Designing a minibinder for Cupin

The target is Cupin, from Chloroflexota.

Target sequence: MPRGDEPLGEVATDVLFENDKVKIWNLIVNPGETSDWHMHGRDYVTIVVEGAGLKVEFDDGRVEDSPSSVGTYRYHGEHQIHRVHNDRETRYVNVLVELKES

Starting binder sequence: EEEEEEEEEELEEELEELKEILPLIKFQLKGLKEYKKELERRIKNGENPRLNKKRLKKIDRAIRVVEEVIEQKEEALEELEEELAQ

The two are predicted to dock like this:
Amino acid sequence: MPRGDEPLGEVATDVLFENDKVKIWNLIVNPGETSDWHMHGRDYVTIVVEGAGLKVEFDDGRVEDSPSSVGTYRYHGEHQIHRVHNDRETRYVNVLVELKES
Amino acid sequence: EEEEEEEEEELEEELEELKEILPLIKFQLKGLKEYKKELERRIKNGENPRLNKKRLKKIDRAIRVVEEVIEQKEEALEELEEELAQ
Repeated sequence: MPRGDEPLGEVATDVLFENDKVKIWNLIVNPGETSDWHMHGRDYVTIVVEGAGLKVEFDDGRVEDSPSSVGTYRYHGEHQIHRVHNDRETRYVNVLVELKES
Repeated sequence: EEEEEEEEEELEEELEELKEILPLIKFQLKGLKEYKKELERRIKNGENPRLNKKRLKKIDRAIRVVEEVIEQKEEALEELEEELAQ
């Protein structure tokens, strides 16, 4: 189901560090939890600390499965409004670093 | 006495926070370095070299920043441990 006009939230859960070059976040998604809709305005890299992956839902209602394991890293250079849902039985945790242009 | 005890509790909380955060940042550094190796492999093999060289520059900068952050936080952790050991 498409998003509609629901407002955007933050890209992750907690800020671990920020300066003029990077912003580092911790993302925590408990079993059954869905994040806010968000859009990354920057390229970013994730690394999985816990869990087995997430469902990724896009603005147009398309849903993709994004399986992962501890140590999985991904570079994200395309920026689409999306939200994530943990349909697994264990907690999902990653650390992501946003790359600032400055 | 009471003021001193509250200050020690604040330092202990800061120490525990650093101990929680620092491993996460170190794990991210590992991820950045692994992606750097993949970018270098792709460039060597002629896979999208213009795009991947651009990405490599950004990743190298991020690695340097994260390494500096780790050094700063490790120094802060050592200072807190020394202060609490008094």

Every structure and binding effect here is computed rather than measured.

Does predicted binding rise after R55->N/R61->A? In the starting design, our first reference, both residues sit on helix 2. R55 rests against the target's Y75, and R61 lies against the target's K21, a like charge. No, it falls sharply. The variant has no reliable placement on the target. Any relief from charge repulsion seems outweighed by the loss of one or both long side chains.

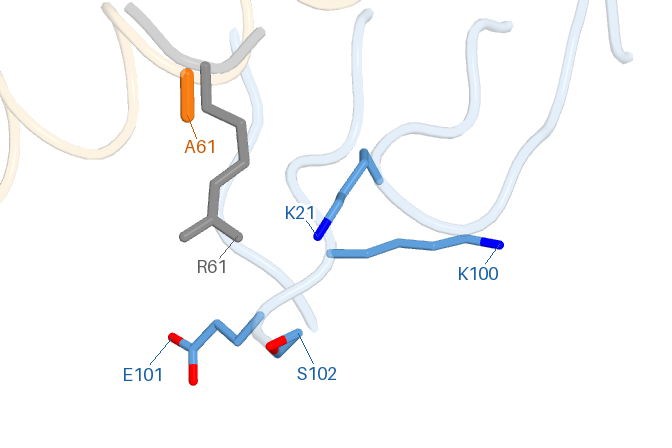
R61->A near target K21, K100, E101 and S102, with the old side chain gray, the new one orange and the target's residues blue. Here and below, any dashes link polar atoms that lie close in one sampled model; the text follows the consensus of the predictions, so the two can differ.

Is the F27->A/E38->D variant predicted to hold the target as well as before? On helix 1, F27 covers the target's I47, V49, V70 and G71, while E38 grazes its Y73. Yes, and even better, so it becomes the reference. A27 only brushes I47 and V49, D38 still grazes Y73, and the binder's L24 and Q28 lose some contacts. These losses do not explain the gain.

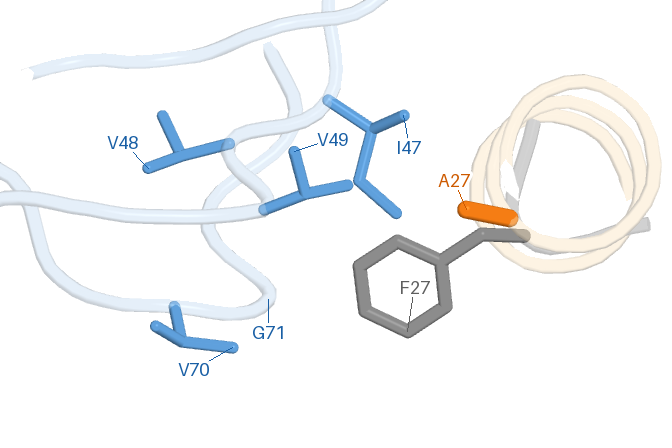
F27->A beside target I47, V49, V70 and G71.

Is E34->D/K58->A likely to harm binding? E34 on helix 1 touches the target's Y73, and K58 on helix 2 forms a salt bridge with the target's D43. Yes, it is predicted to be very harmful. No dependable complex emerges. Losing the salt bridge is a plausible cause, though the shorter acid at 34 may contribute.

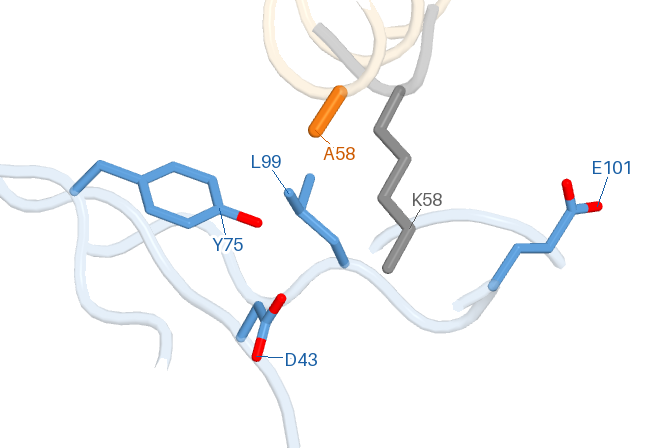
K58->A with target D43, Y75, L99 and E101.

Does computed binding rise after I59->L alone? This helix 2 isoleucine leans on the target's Y75. No, it drops steeply, and the binder's position becomes uncertain. Leucine is the same size and similarly nonpolar but branches farther from the backbone, so shape probably matters here.

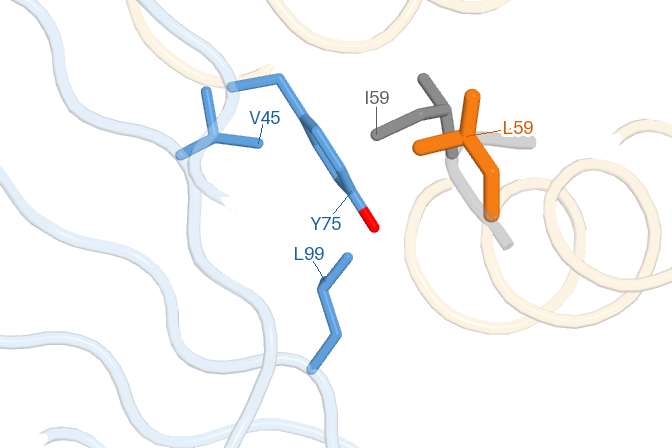
I59->L among target V45, Y75 and L99.

Does the L24->N/K30->R variant keep its modelled hold on the target? On helix 1, L24 meets the target's L16, N26 and V95, and K30 just reaches its I47. No, it holds on far less well. N24 hydrogen-bonds to N26 and still touches V95 but leaves L16, while R30 finds no lasting partner. The binder's Q28 gains contacts, but its K58 loses the salt bridge to target D43. A new hydrogen bond may be poor compensation for placing a polar amide among nonpolar neighbors.

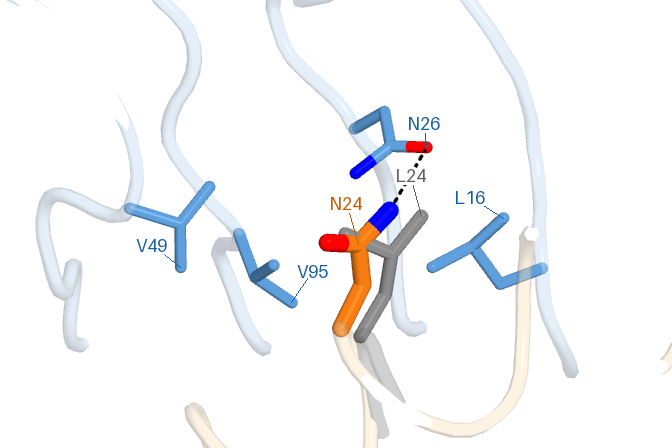
L24->N with target L16, N26, V49 and V95.

Is L24->Y/R61->Y likely to be harmful? L24 touches the target's L16, N26 and V95, while R61 now lies along the target's K21 and S102 and hydrogen-bonds to its K100 backbone. Yes, predicted binding suffers badly, with no trustworthy arrangement of the chains. A rigid ring might crowd position 24 or fail to replace arginine's flexible reach at 61.

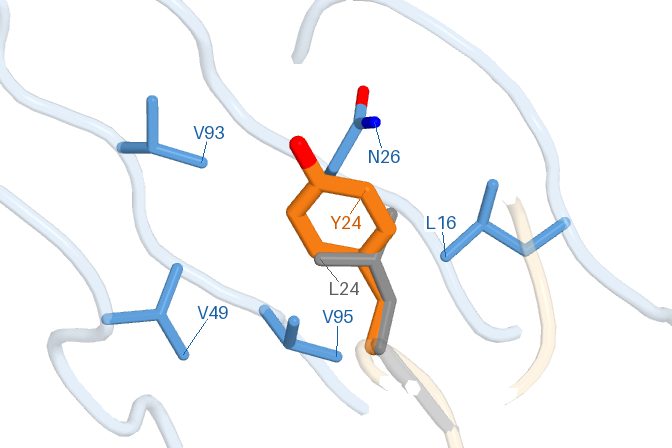
L24->Y near target L16, N26, V49, V93 and V95.

Does predicted binding rise after L32->I/A62->V? L32 on helix 1 sits against the target's V45 and V97, and A62 on helix 2 skims its V22 and L99. No, it falls a long way, leaving no clear binding mode. Both new residues branch next to the backbone, which helices tend to disfavor, and valine adds bulk. Either change could be responsible.

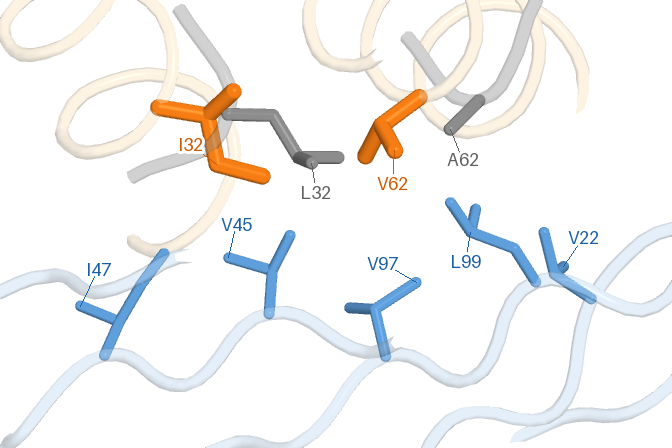
L32->I/A62->V facing target V22, V45, I47, V97 and L99.

Is the Q28->K/E34->Y variant expected to hold on as well as the reference? Q28 on helix 1 lies over the target's V95, L96 and V97, and E34 touches its Y73. No, it holds on much less well and cannot be placed with confidence. Burying lysine's charge against a nonpolar strand is a likely cost, although the tyrosine's effect cannot be separated out.

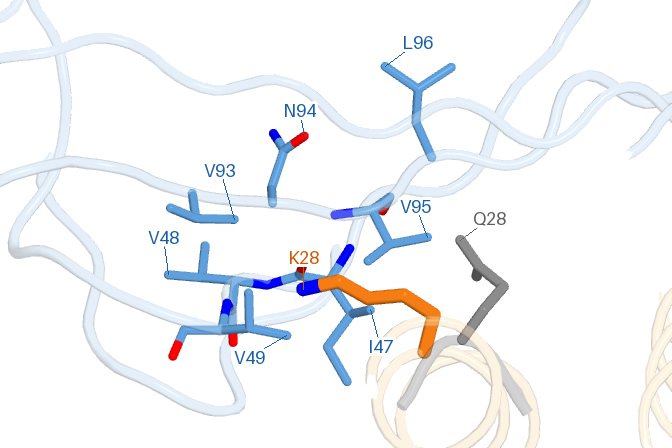
Q28->K, laid onto the earlier design's pose, near target I47, V49, V95 and L96.

Is E34->D/I59->V/R61->M/K73->L likely to hurt binding? E34 and I59 touch the target's Y73 and Y75 respectively, and R61 reaches its K21, K100 and S102. The binder's K73, on helix 2, has no regular partner on the target. Yes, the predicted damage is large, and no convincing complex forms. Methionine cannot donate arginine's side-chain hydrogen bond, which may matter, but this step isolates none of its changes.

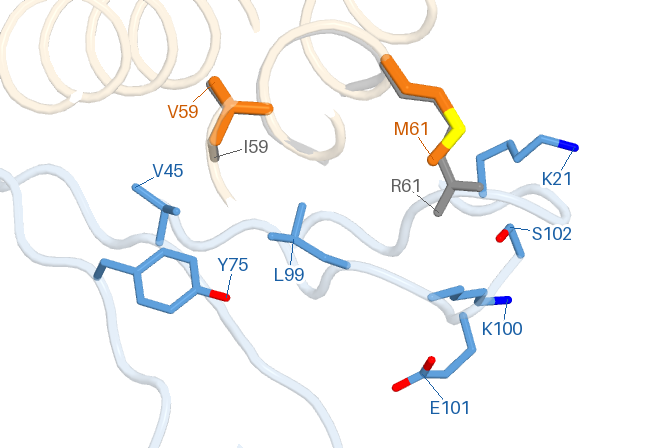
R61->M/I59->V, overlaid on the earlier design's pose, with target K21, Y75, K100 and S102.

Does modelled binding rise after Y35->Q/D38->E/R61->M/K73->S? Y35 on helix 1 lies against the target's Y73 and Y75, and D38 grazes that same Y73. R61 meets target K21, K100 and S102, while the binder's K73 makes no consistent contact. No, it falls heavily, and the binding geometry is unresolved. Losing nonpolar surface at 35 and losing the arginine at 61 are both possible causes.

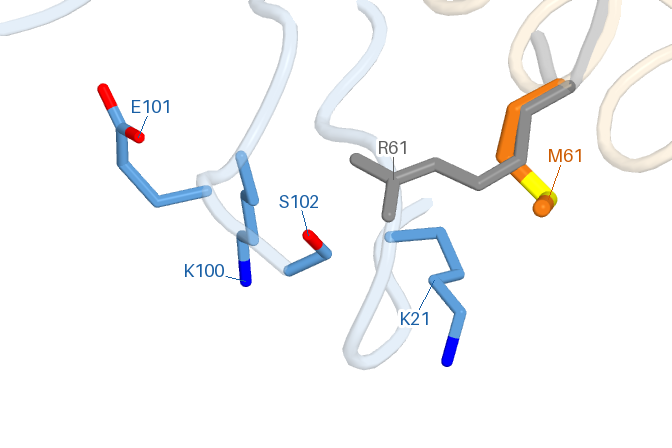
R61->M, placed on the earlier design's pose, beside target K21, K100, E101 and S102.

Is the L24->V/K30->R variant predicted to grip as well as before? L24 contacts the target's L16, N26 and V95, and K30 lightly touches its I47. No, its grip is far weaker, and no reliable placement is found. Valine is nonpolar but may be too short to stand in for leucine. However, K30->R also accompanies the unfavorable L24->N, so the arginine could share the blame.

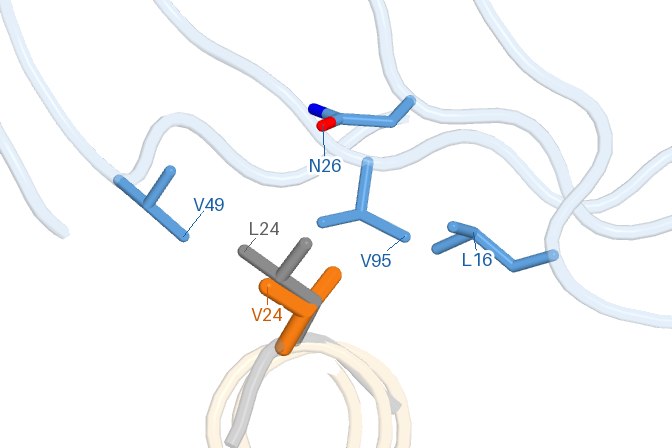
L24->V, laid onto the earlier design's pose, with target L16, N26, V49 and V95.

Is Y35->L likely to be harmful to binding? It removes the helix 1 ring that rests on the target's Y73 and Y75. No, it is predicted to be beneficial, and this variant is the new reference. L35 keeps both tyrosine contacts and also reaches target V45. The binder's Q28 gains a hydrogen bond to the V45 backbone, and its D38 gains one to Y73. This lone change earns the credit, probably because leucine fits the nonpolar patch more snugly and lets its neighbors settle in.

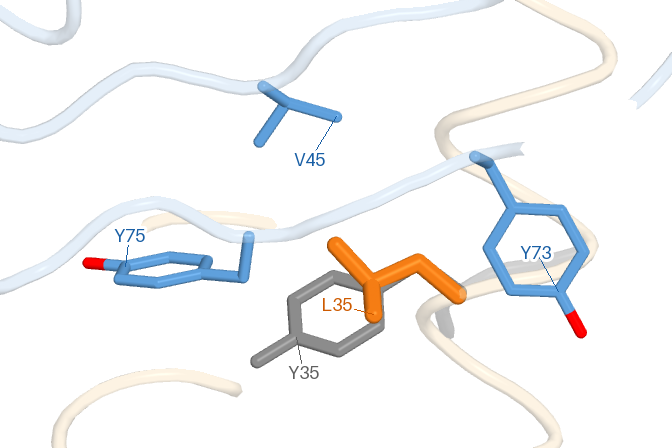
Y35->L against target V45, Y73 and Y75.

Does predicted binding rise after I21->Y/G31->M/I59->L/V69->W? On helix 1, I21 touches the target's L16 and G31 skims its I47 and Y73. On helix 2, I59 meets the target's Y75 and V69 its F17. No, it plunges, and the complex is poorly defined. I59->L, already damaging by itself, might be enough, and the much larger side chains at the other positions may also crowd the interface.

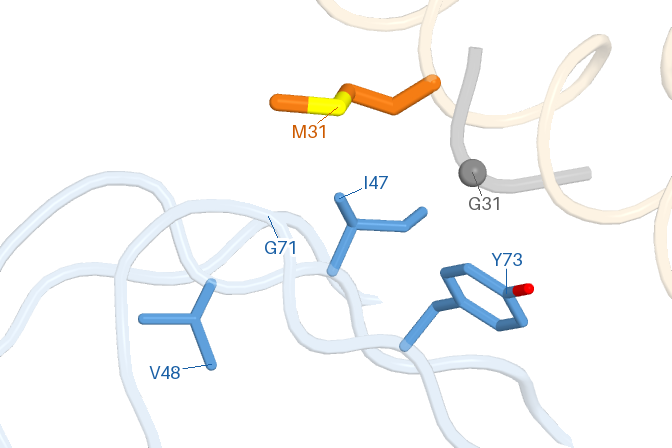
G31->M near target I47, V48, G71 and Y73.

Does the E6->L/E20->T/Q28->L/V65->S variant still hold on as well in the prediction? E6 and E20 on helix 1 make no lasting target contact. Q28 hydrogen-bonds to the target's backbone at V45, L96 and V97 and also touches its I47 and V95, while V65 on helix 2 meets its K21 and V22. Yes, about as well, so the reference stays. L6 and T20 remain unengaged, and L28 trades the hydrogen bonds for nonpolar contact with target I24, V95 and V97. S65 keeps only V22, and the binder's L24 loses V95. Gains and losses may be cancelling.

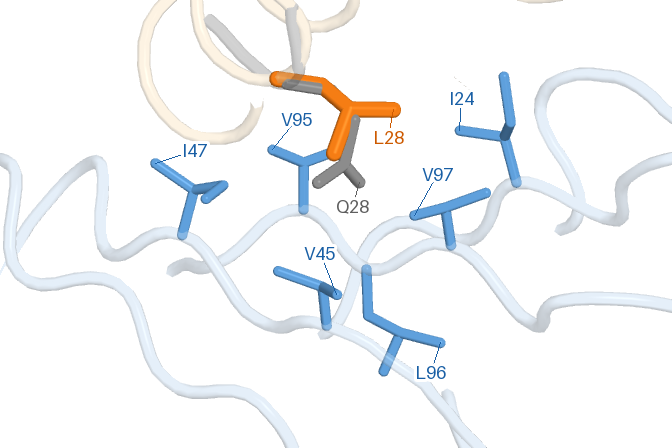
Q28->L among target I24, V45, I47, V95, L96 and V97.

Is E1->N/E6->R/Q28->L/E34->N likely to harm binding? E1, at the binder's tip, and E6 have no stable target partners. Q28 has the backbone hydrogen bonds just described, and E34 touches the target's Y73. No, it is predicted to help, and all these changes enter the reference. L28 nestles among target I24, I47, V95 and V97, N34 keeps Y73, and N1 and R6 remain unengaged. The binder's L24 and V65 lose touch with target V95 and V22 respectively. Leucine plausibly suits this nonpolar patch, but the step also removes negative charge, so no single change can claim the gain.

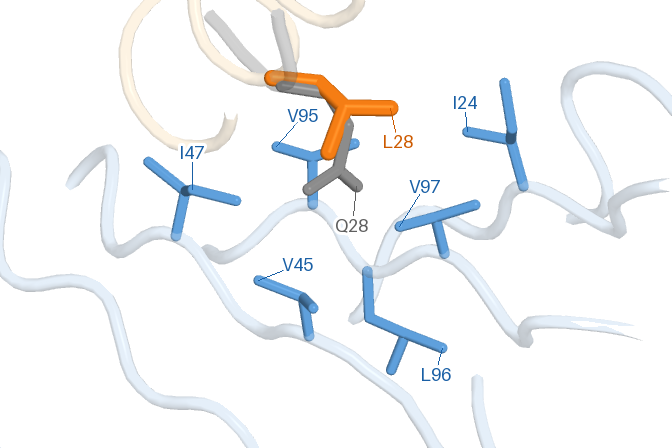
Q28->L with target I24, V45, I47, V95, L96 and V97.

Does computed binding rise after G31->A/I59->V? G31 makes only glancing contact with the target's I47 and Y73, and I59 rests on its Y75. No, it stays about flat, and the reference is kept. A31 fits more closely against I47 and Y73, V59 retains Y75, and the binder's L24 exchanges target N26 for V95. There seems to be room for a methyl group at 31. Valine branches like isoleucine, which may explain why it is tolerated here whereas leucine at 59 fares badly.

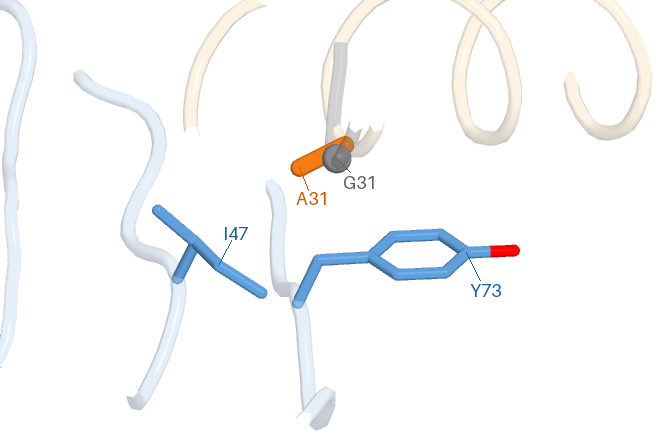
G31->A beside target I47 and Y73.

The best design overall carries E1->N/E6->R/F27->A/Q28->L/E34->N/Y35->L/E38->D. It is predicted to bind far better than the start, and its interface is modelled with confidence.

Final binder sequence: NEEEEREEEELEEELEELKEILPLIKALLKGLKNLKKDLERRIKNGENPRLNKKRLKKIDRAIRVVEEVIEQKEEALEELEEELAQ

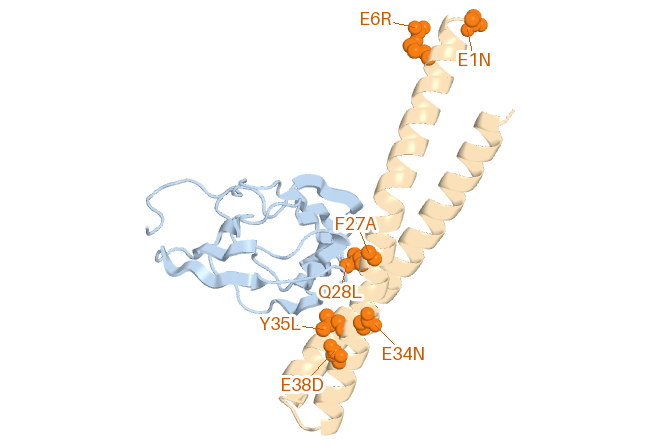
The whole final complex, with the target pale blue, the binder pale orange and side chains that differ from the start as orange spheres.

Against this target, the predictions favor medium-sized nonpolar side chains along helix 1, facing the target's strands. The binder's I21 and L24 cover target L16, its L28 sits among target I24, I47, V95 and V97, its L32 meets target V45, and its L35 spans target V45, Y73 and Y75. Leucine over tyrosine at 35 is the best-supported gain. Alanine at 27 is favored together with aspartate at 38, which ends up hydrogen-bonded to target Y73, and position 31 accepts glycine or alanine.

On helix 2, the predictions favor isoleucine, or possibly valine, at 59 against target Y75. The best design also keeps V65 on target K21, V69 on target F17, and its long, positive side chains: R55 on target Y75, K58 paired with target D43 and E101, and R61 reaching the target's K100 backbone.

The clearest change to avoid is leucine at binder position 59. With less certainty, since they come bundled with other changes, the predictions also disfavor replacing the binder's L24, L32, R55, K58 or R61, putting lysine at 28 or glutamine at 35, and adding large side chains at 21, 31 and 69.